Engineer: This site on a DUF3331 domain-containing protein from Paraburkholderia mixes greasy helix and strand surfaces with scattered charges. How does a nanobody cover the first while accommodating the second?

The target is MAARAVFNGRVPTIRSIEWQTDTTVLVSWSDATRGSYLDQTWRAGYARVSGVCALSGMSVKRGDVVFRPFHRGTAPPSNALDMILASVLTRYAAGQLVLA

The starting nanobody is DVQLVESGGGSVQAGGSLRLSCAASGRTYSNGFSAWFRQAPGKEREFVVAIELRSGAASYADSVKGRFTISVDNAKDTVYLQMNSLKPEDTAVYYCAAFRLDSSTGKLYQYWGLGTQVTVSS

Here is the predicted structure of the unmutated complex.
């Protein structure tokens, strides 16, 4: 996989992001309060509420394209409401999103 | 499904300005995001800027911040890149890209133009 980005402490909770498919990324994160996760699956969707991009700190508005944690069943992860703007990810996903 | 055509490239002297256009046709939405990438000879394609089509929020590469401005005219399905204070290192083929989410499947479809040449001479 050529499309992996590592964030050595610049983003407090996000450690790395790796593109897996055109619909999913794998996000590794750790947070002293919320715990940690290695290779958590995040999926693309429209933001349903406003918020803040977990990677860039930019405002997220309803209807923006985001990735967010995917889960099945009744137990959402501690970061279930986190969002990363898909447009922000394009700078780090050279092999998966940039074709000629 | 979506076709993208870039225009506005050309040659200018350092310090000059150019405005690139990316017109979308076919199935067009105000949802999703669009981006510009560029590729100089012998280099990998690099990110320039992206914009959320609904909100207008934009994210710029550090090398172009303060010099380049992206905008969108949703009525014309066109994205613009205003490039000011151009430098020789901005010389590249500039590619427009459009990213559209199929909310039913979660697929993020991507569409690319053929590119437009920008040449900045010192």
């Amino acid at each position: 996989m050529a499309a992996r980005a590592v964030f050595n402490g610049r983003v407090p909770t996000i450690r790395s992001i790796e593109w897996q498919t055109d619909t999913t990324v794998l996000v590794s994160w750790s947070d002293a309060t919320r715990g940690s996760y290695l290779d958590q699956t995040w999926r693309a969707g429209y933001a349903r509420v406003s918020g803040v991009c977990a990677l860039s700190g930019m405002s997220v508005k309803r209807g923006d394209v985001v990735f967010r944690p995917f889960h099945r069943g009744t137990a959402p992860p501690s970061n279930a409401l986190d969002m990363i703007l898909a447009s922000v990810l394009t700078r780090y996903a050279a092999g998966q999103l940039v074709l000629a | 499904d979506v076709q993208l055509v870039e225009s506005g490239g050309g040659s200018v002297q350092a310090g000059g300005s150019l405005r690139l256009s990316c017109a979308a046709s076919g199935r067009t939405y105000s949802n999703g995001f669009s981006a510009w990438f560029r590729q100089a000879p012998g280099k990998e394609r690099e990110f320039v800027v992206a914009i959320e089509l609904r909100s207008g929020a934009a994210s710029y590469a550090d090398s172009v911040k303060g010099r380049f401005t992206i905008s969108v005219d949703n009525a014309k399905d066109t994205v613009y890149l205003q490039m000011n204070s151009l430098k020789p290192e901005d010389t590249a083929v500039y590619y427009c890209a459009a990213f559209r989410l199929d909310s039913s499947t979660g697929k993020l479809y991507q569409y690319w133009g053929l590119g437009t040449q920008v040449t900045v001479s010192s």

Numbering runs sequentially along each chain, with no antibody scheme.

Analyst: Every structure and binding outcome here is computed, and none is measured.

Engineer: Binder F33, in CDR1, rests against target V65, A86, S87 and T90. Does F33L weaken the interaction?

Analyst: Yes, the predicted interaction weakens greatly, and no reliable pose emerges. Leucine probably cannot fill the space the ring spans between strand and helix.

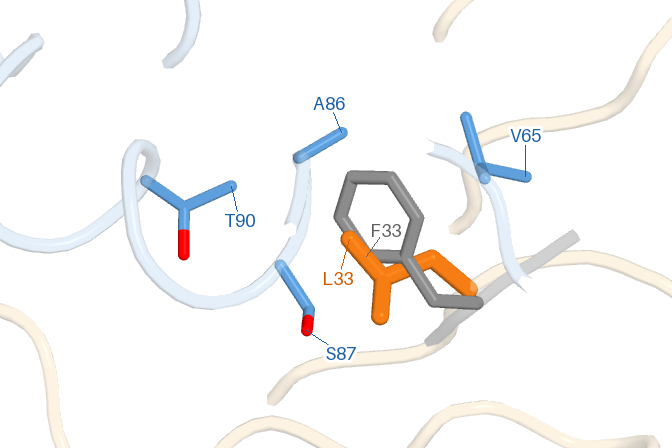
F33L on the starting pose beside target V65, A86, S87 and T90, with the old side chain gray, the new one orange and target residues blue. Here and below, any dashes link polar atoms that lie close in one sampled model; the text follows the consensus of the predictions, so the two can differ.

Engineer: In CDR2, S55 touches target K61 and hydrogen-bonds to D64, while A57 grazes target M58. Would S55N+A57L help or hurt?

Analyst: Hurt, badly, in the prediction, with no dependable placement. The larger side chains may crowd the loop, but neither can be singled out.

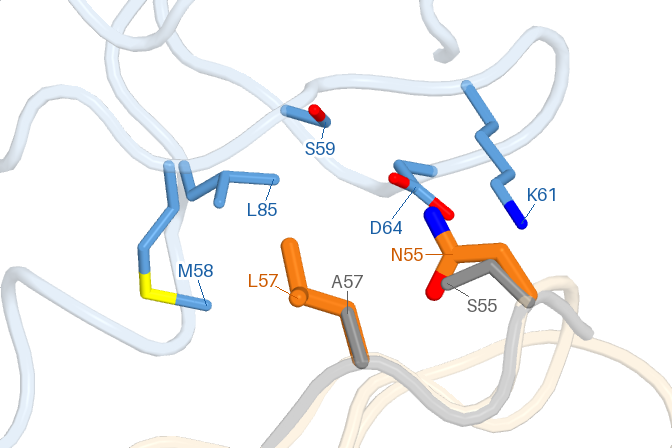
S55N+A57L on the starting pose, near target M58, K61 and D64.

Engineer: N31, in CDR1, lies against target Y46. Quick sanity check on N31L: gain, loss, or wash?

Analyst: A predicted gain, making this the current lead. L31 only brushes Y46. Binder W112 picks up target L99, while binder A50, E52 and L101 each give up a contact. These changes do not clearly explain the improvement.

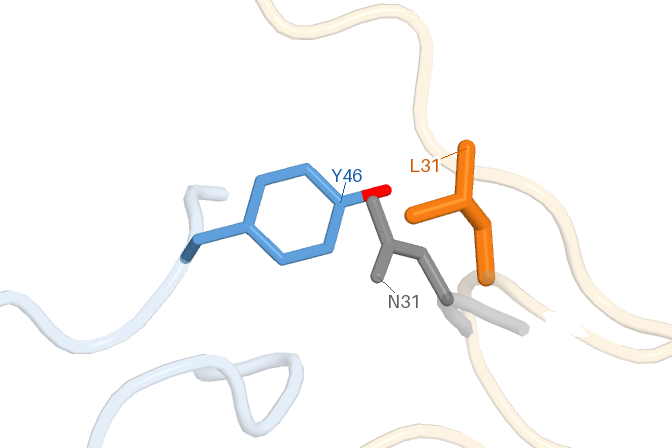
N31L beside target Y46.

Engineer: In CDR3, L101 covers target A44, G45 and Y46, and L108 shares a backbone hydrogen bond with target D22. Which way does binding move for L101R+L108I?

Analyst: Sharply downward in the model, with no trustworthy pose. Arginine may suit that uncharged patch poorly, or isoleucine's branching may disturb the backbone pairing.

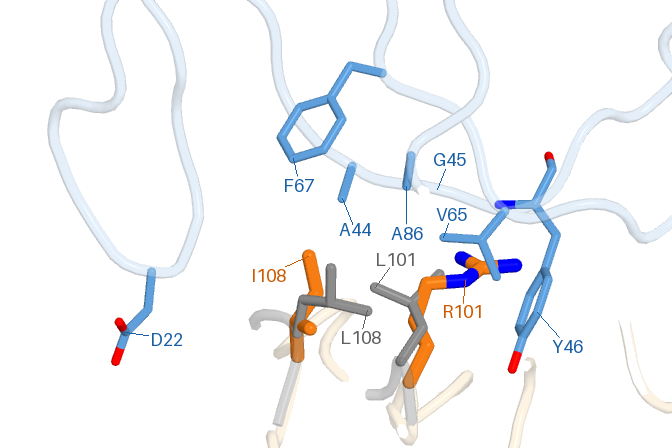
L101R+L108I on the lead's pose, near target D22, A44, G45 and Y46.

Engineer: E52, in CDR2, sits against the like-charged target D64 and hydrogen-bonds to S87 and the V65 backbone. G106, in CDR3, skims target D22, T23 and A44. Is binding diminished in E52R+G106Y?

Analyst: Yes, predicted binding is greatly diminished, and the pose is unresolved. Arginine could relieve the repulsion, but it cannot accept hydrogen bonds as glutamate does. Tyrosine may also overfill the glycine's place.

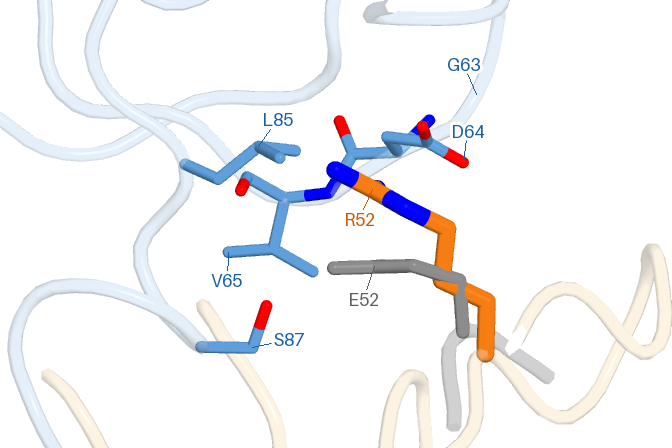
E52R on the lead's pose, near target D64, V65 and S87.

Engineer: S55 still contacts target K61 and D64, and binder K107 forms a salt bridge with target D22. Is S55D+K107I harmful or helpful?

Analyst: Very harmful, the prediction says. The pose shifts, D55 just reaches target R43, I107 has no steady partner, and binder E52 loses target D64 and V65. Removing the salt bridge and adding an acid near D64 could both contribute.

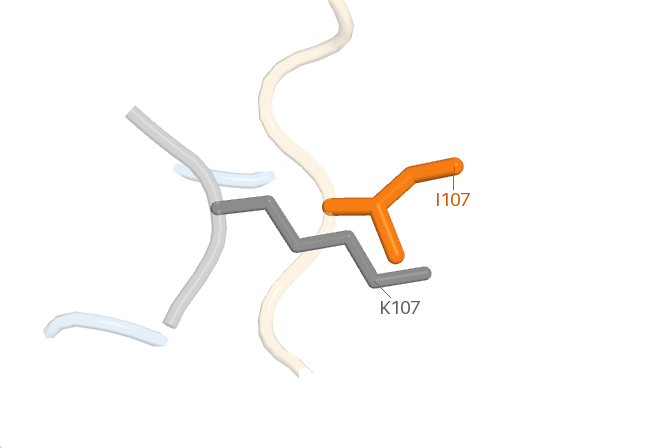
K107I, with the earlier binder laid onto the mutant's pose.

Engineer: Binder S103 leans on target Y46, and L108 has its backbone bond to target D22. Does S103A+L108W weaken the interaction?

Analyst: Yes, severely in the model, which finds no convincing arrangement. Tryptophan's bulk might displace CDR3, though the missing hydroxyl could matter too.

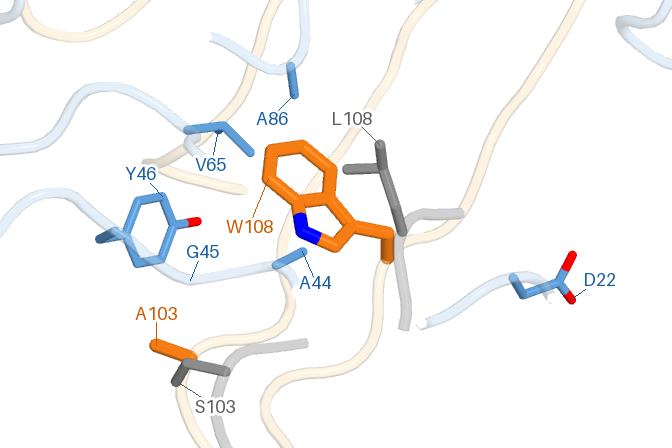
S103A+L108W on the lead's pose, near target D22 and Y46.

Engineer: Binder R54 touches target G63, and S103 touches target Y46. Would R54E+S103N help or hurt?

Analyst: It is predicted to hurt a great deal, leaving no credible pose. Another acid near target D64 is a plausible cause, but asparagine's share is unknown.

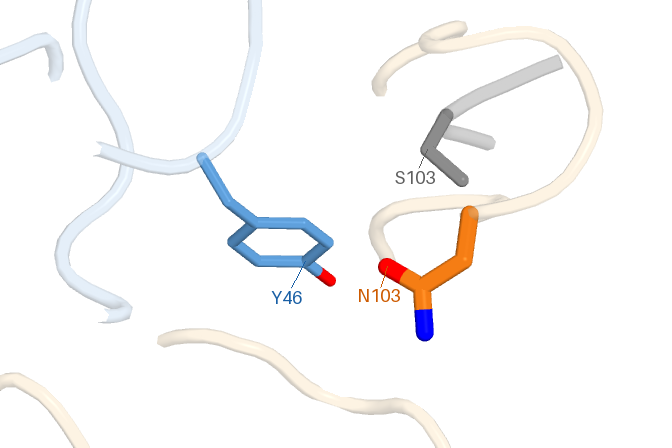
S103N on the lead's pose, beside target Y46.

Engineer: Now S55E alone, replacing the serine that meets target K61 and D64. Gain, loss, or wash?

Analyst: A predicted loss. The nanobody docks differently, with E55 forming a salt bridge to target R43. Since all three mutants changing this serine fare worse, a small, neutral residue seems to suit this lead.

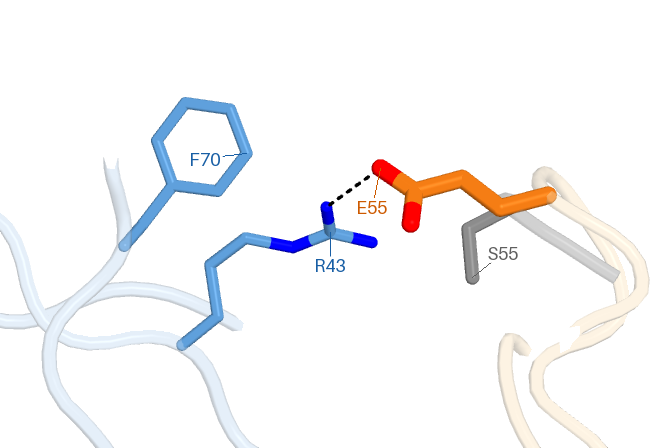
S55E near target R43 and F70, with the earlier binder laid onto the mutant's pose.

Engineer: A50, in CDR2, hardly reaches target S87, and L101 covers target A44 through Y46. What direction does A50F+L101Y take?

Analyst: Steeply downward for predicted binding, without a settled pose. Either ring may be too large for its space.

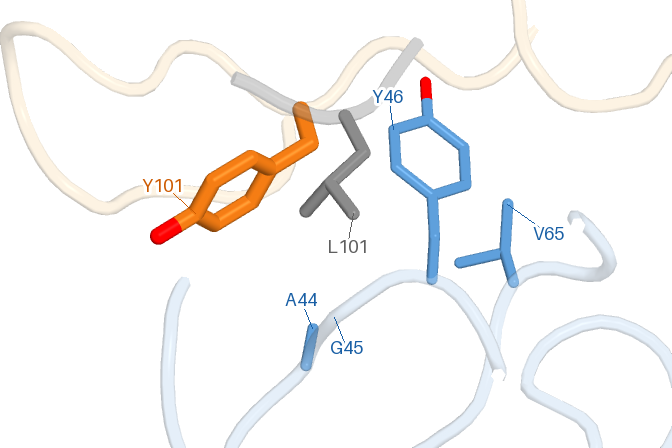
L101Y on the lead's pose, near target A44, G45, Y46 and V65.

Engineer: Binder S59 rests on target M58, and G106 skims target D22, T23 and A44. Is binding diminished in S59H+G106N?

Analyst: Yes, heavily, as modelled. H59 keeps M58 and adds target V88 and a hydrogen bond to the S87 backbone, while N106 grazes T23 and A44. Binder L101 and Q110 gain contacts, but E52 loses its bond to target V65 and S103 leaves target Y46. This mixed exchange does not account for so large a drop.

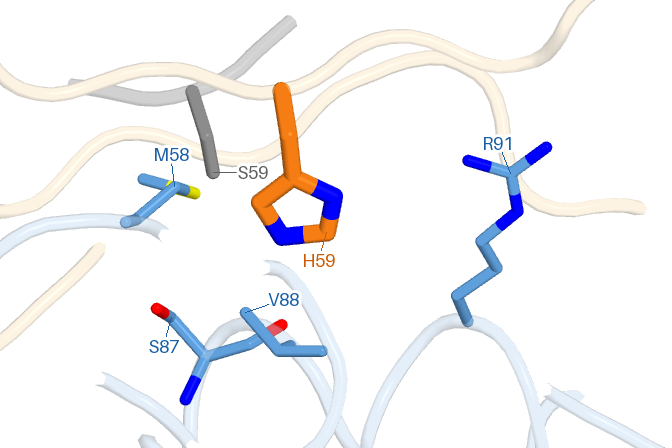
S59H near target M58, S87, V88 and R91.

Engineer: Take L101W alone, at the leucine over target A44, G45 and Y46. Harmful or helpful?

Analyst: Strongly harmful, by prediction, with no reliable docking. Tryptophan is hydrophobic too, so shape probably matters on this strand.

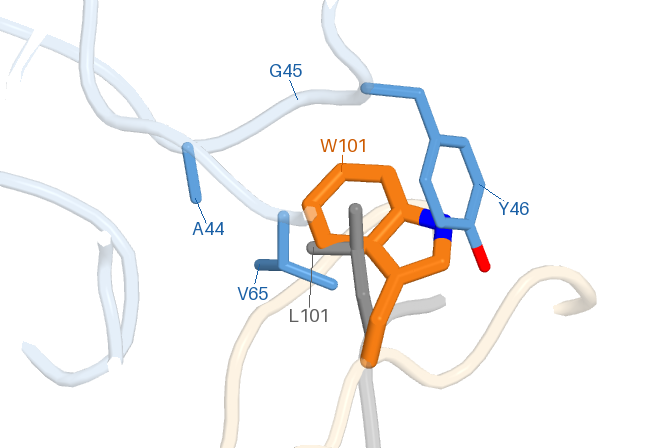
L101W near target A44, G45, Y46 and V65.

Engineer: In CDR3, F99 presses on target T90, and Q110 lightly touches target L97 and V98. Does F99Y+Q110E weaken the interaction?

Analyst: Yes, the computed interaction weakens. In a different pose, Y99 meets target V65 and E110 has no lasting contact. Added polarity may suit this largely nonpolar helix face poorly.

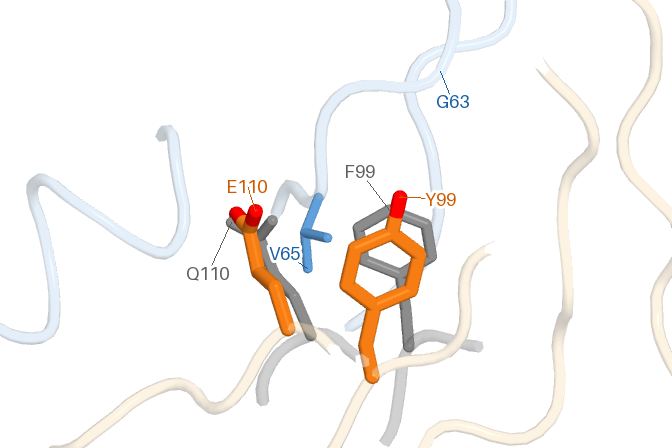
F99Y+Q110E near target G63 and V65, with the earlier binder laid onto the mutant's pose.

Engineer: Binder A50 hardly reaches target S87, and binder S59 rests on target M58. Would A50V+S59N help or hurt?

Analyst: Help, in the prediction, so it joins N31L in the current lead. V50 sits against S87, and N59 keeps M58 while hydrogen-bonding to target R91. Binder Q110 gains target L97, although E52 loses contacts with target D64 and V65, and S55 its bond to D64. Valine may fill a small gap while the amide anchors R91, but their contributions cannot be separated.

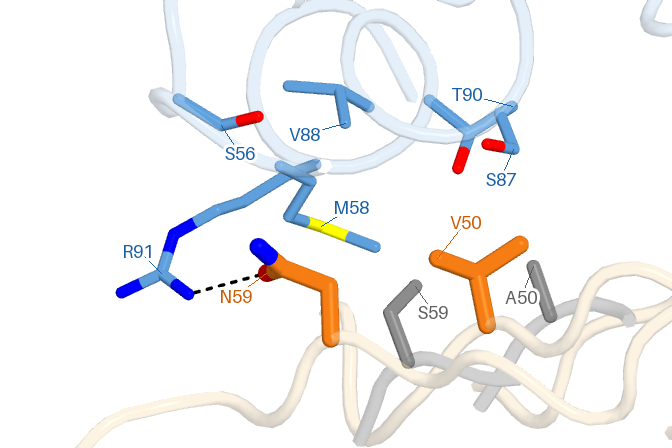
A50V+S59N near target M58, S87 and R91.

Engineer: F33 still spans target V65, A86, S87 and T90, and K107 pairs with target D22. F33D+K107M: gain, loss, or wash?

Analyst: A predicted wash, so the current lead stays. The pose is different: D33 lies on target G45 and Y46, bonds to the Y46 backbone and forms a salt bridge with R48, while M107 brushes target T90. Those contacts may compensate, which does not show that aspartate fits the original site.

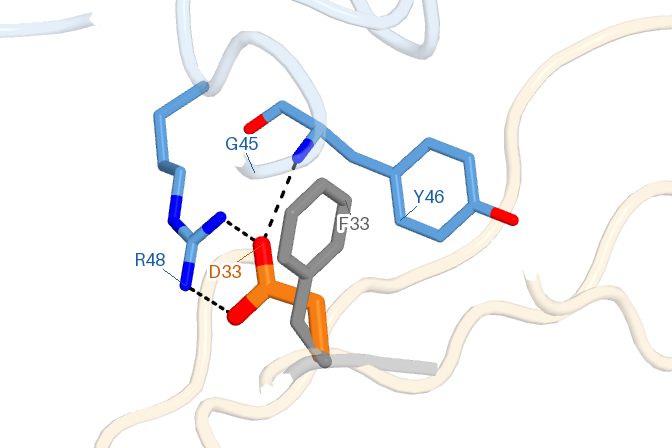
F33D near target G45, Y46 and R48, with the earlier binder laid onto the mutant's pose.

Engineer: In this lead, L101 covers target A44, G45, Y46 and V65, with a backbone hydrogen bond to Y46. Which way does L101V move binding?

Analyst: Far downward, as computed. The nanobody docks another way, with V101 against target W19. Both valine and tryptophan do poorly alone, suggesting that leucine's particular reach and shape matter.

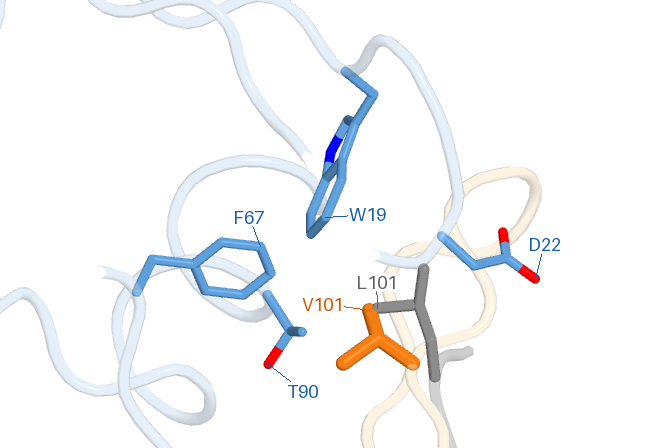
L101V near target W19, D22, F67 and T90, with the earlier binder laid onto the mutant's pose.

Engineer: Which design comes out best overall?

Analyst: N31L+A50V+S59N, which is predicted to bind better than the start, with a moderately confident interface.

Its sequence is DVQLVESGGGSVQAGGSLRLSCAASGRTYSLGFSAWFRQAPGKEREFVVVIELRSGAANYADSVKGRFTISVDNAKDTVYLQMNSLKPEDTAVYYCAAFRLDSSTGKLYQYWGLGTQVTVSS

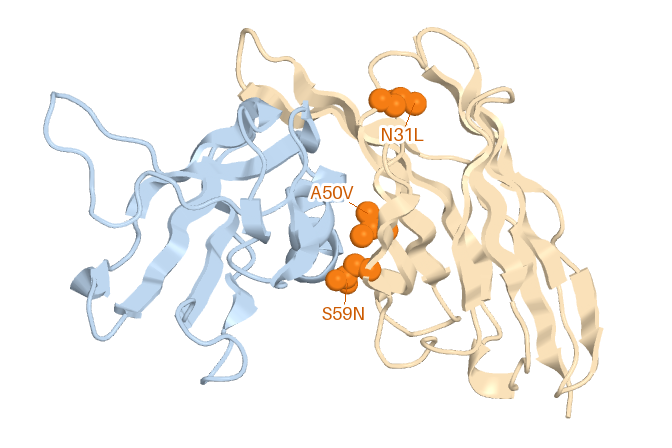
The whole final complex, with the target pale blue, the binder pale orange and the side chains that differ from the start as orange spheres.

Engineer: So what does this target want from a binder?

Analyst: The predictions favor fitted hydrophobic side chains: phenylalanine at binder 33 between target V65 and the helix, and leucine at 101 over target A44 through Y46. Binder F99 and Q110 cover the helix from T90 to V98, helped by framework F37, F47 and R45. Leucine is preferred to asparagine at 31, for unclear reasons.

Valine at 50, against target S87, and asparagine at 59 are favored together. Polar partners complete the interface: binder N59, D62 and the Y60 backbone engage target R91, E52 bonds to target S87, and K107 pairs with target D22.

The predictions argue against resizing L101, trimming F33 to leucine, or placing an acid at 55. Bulky additions to CDR2 and CDR3 also fare poorly, though mostly in pairs that leave the cause uncertain.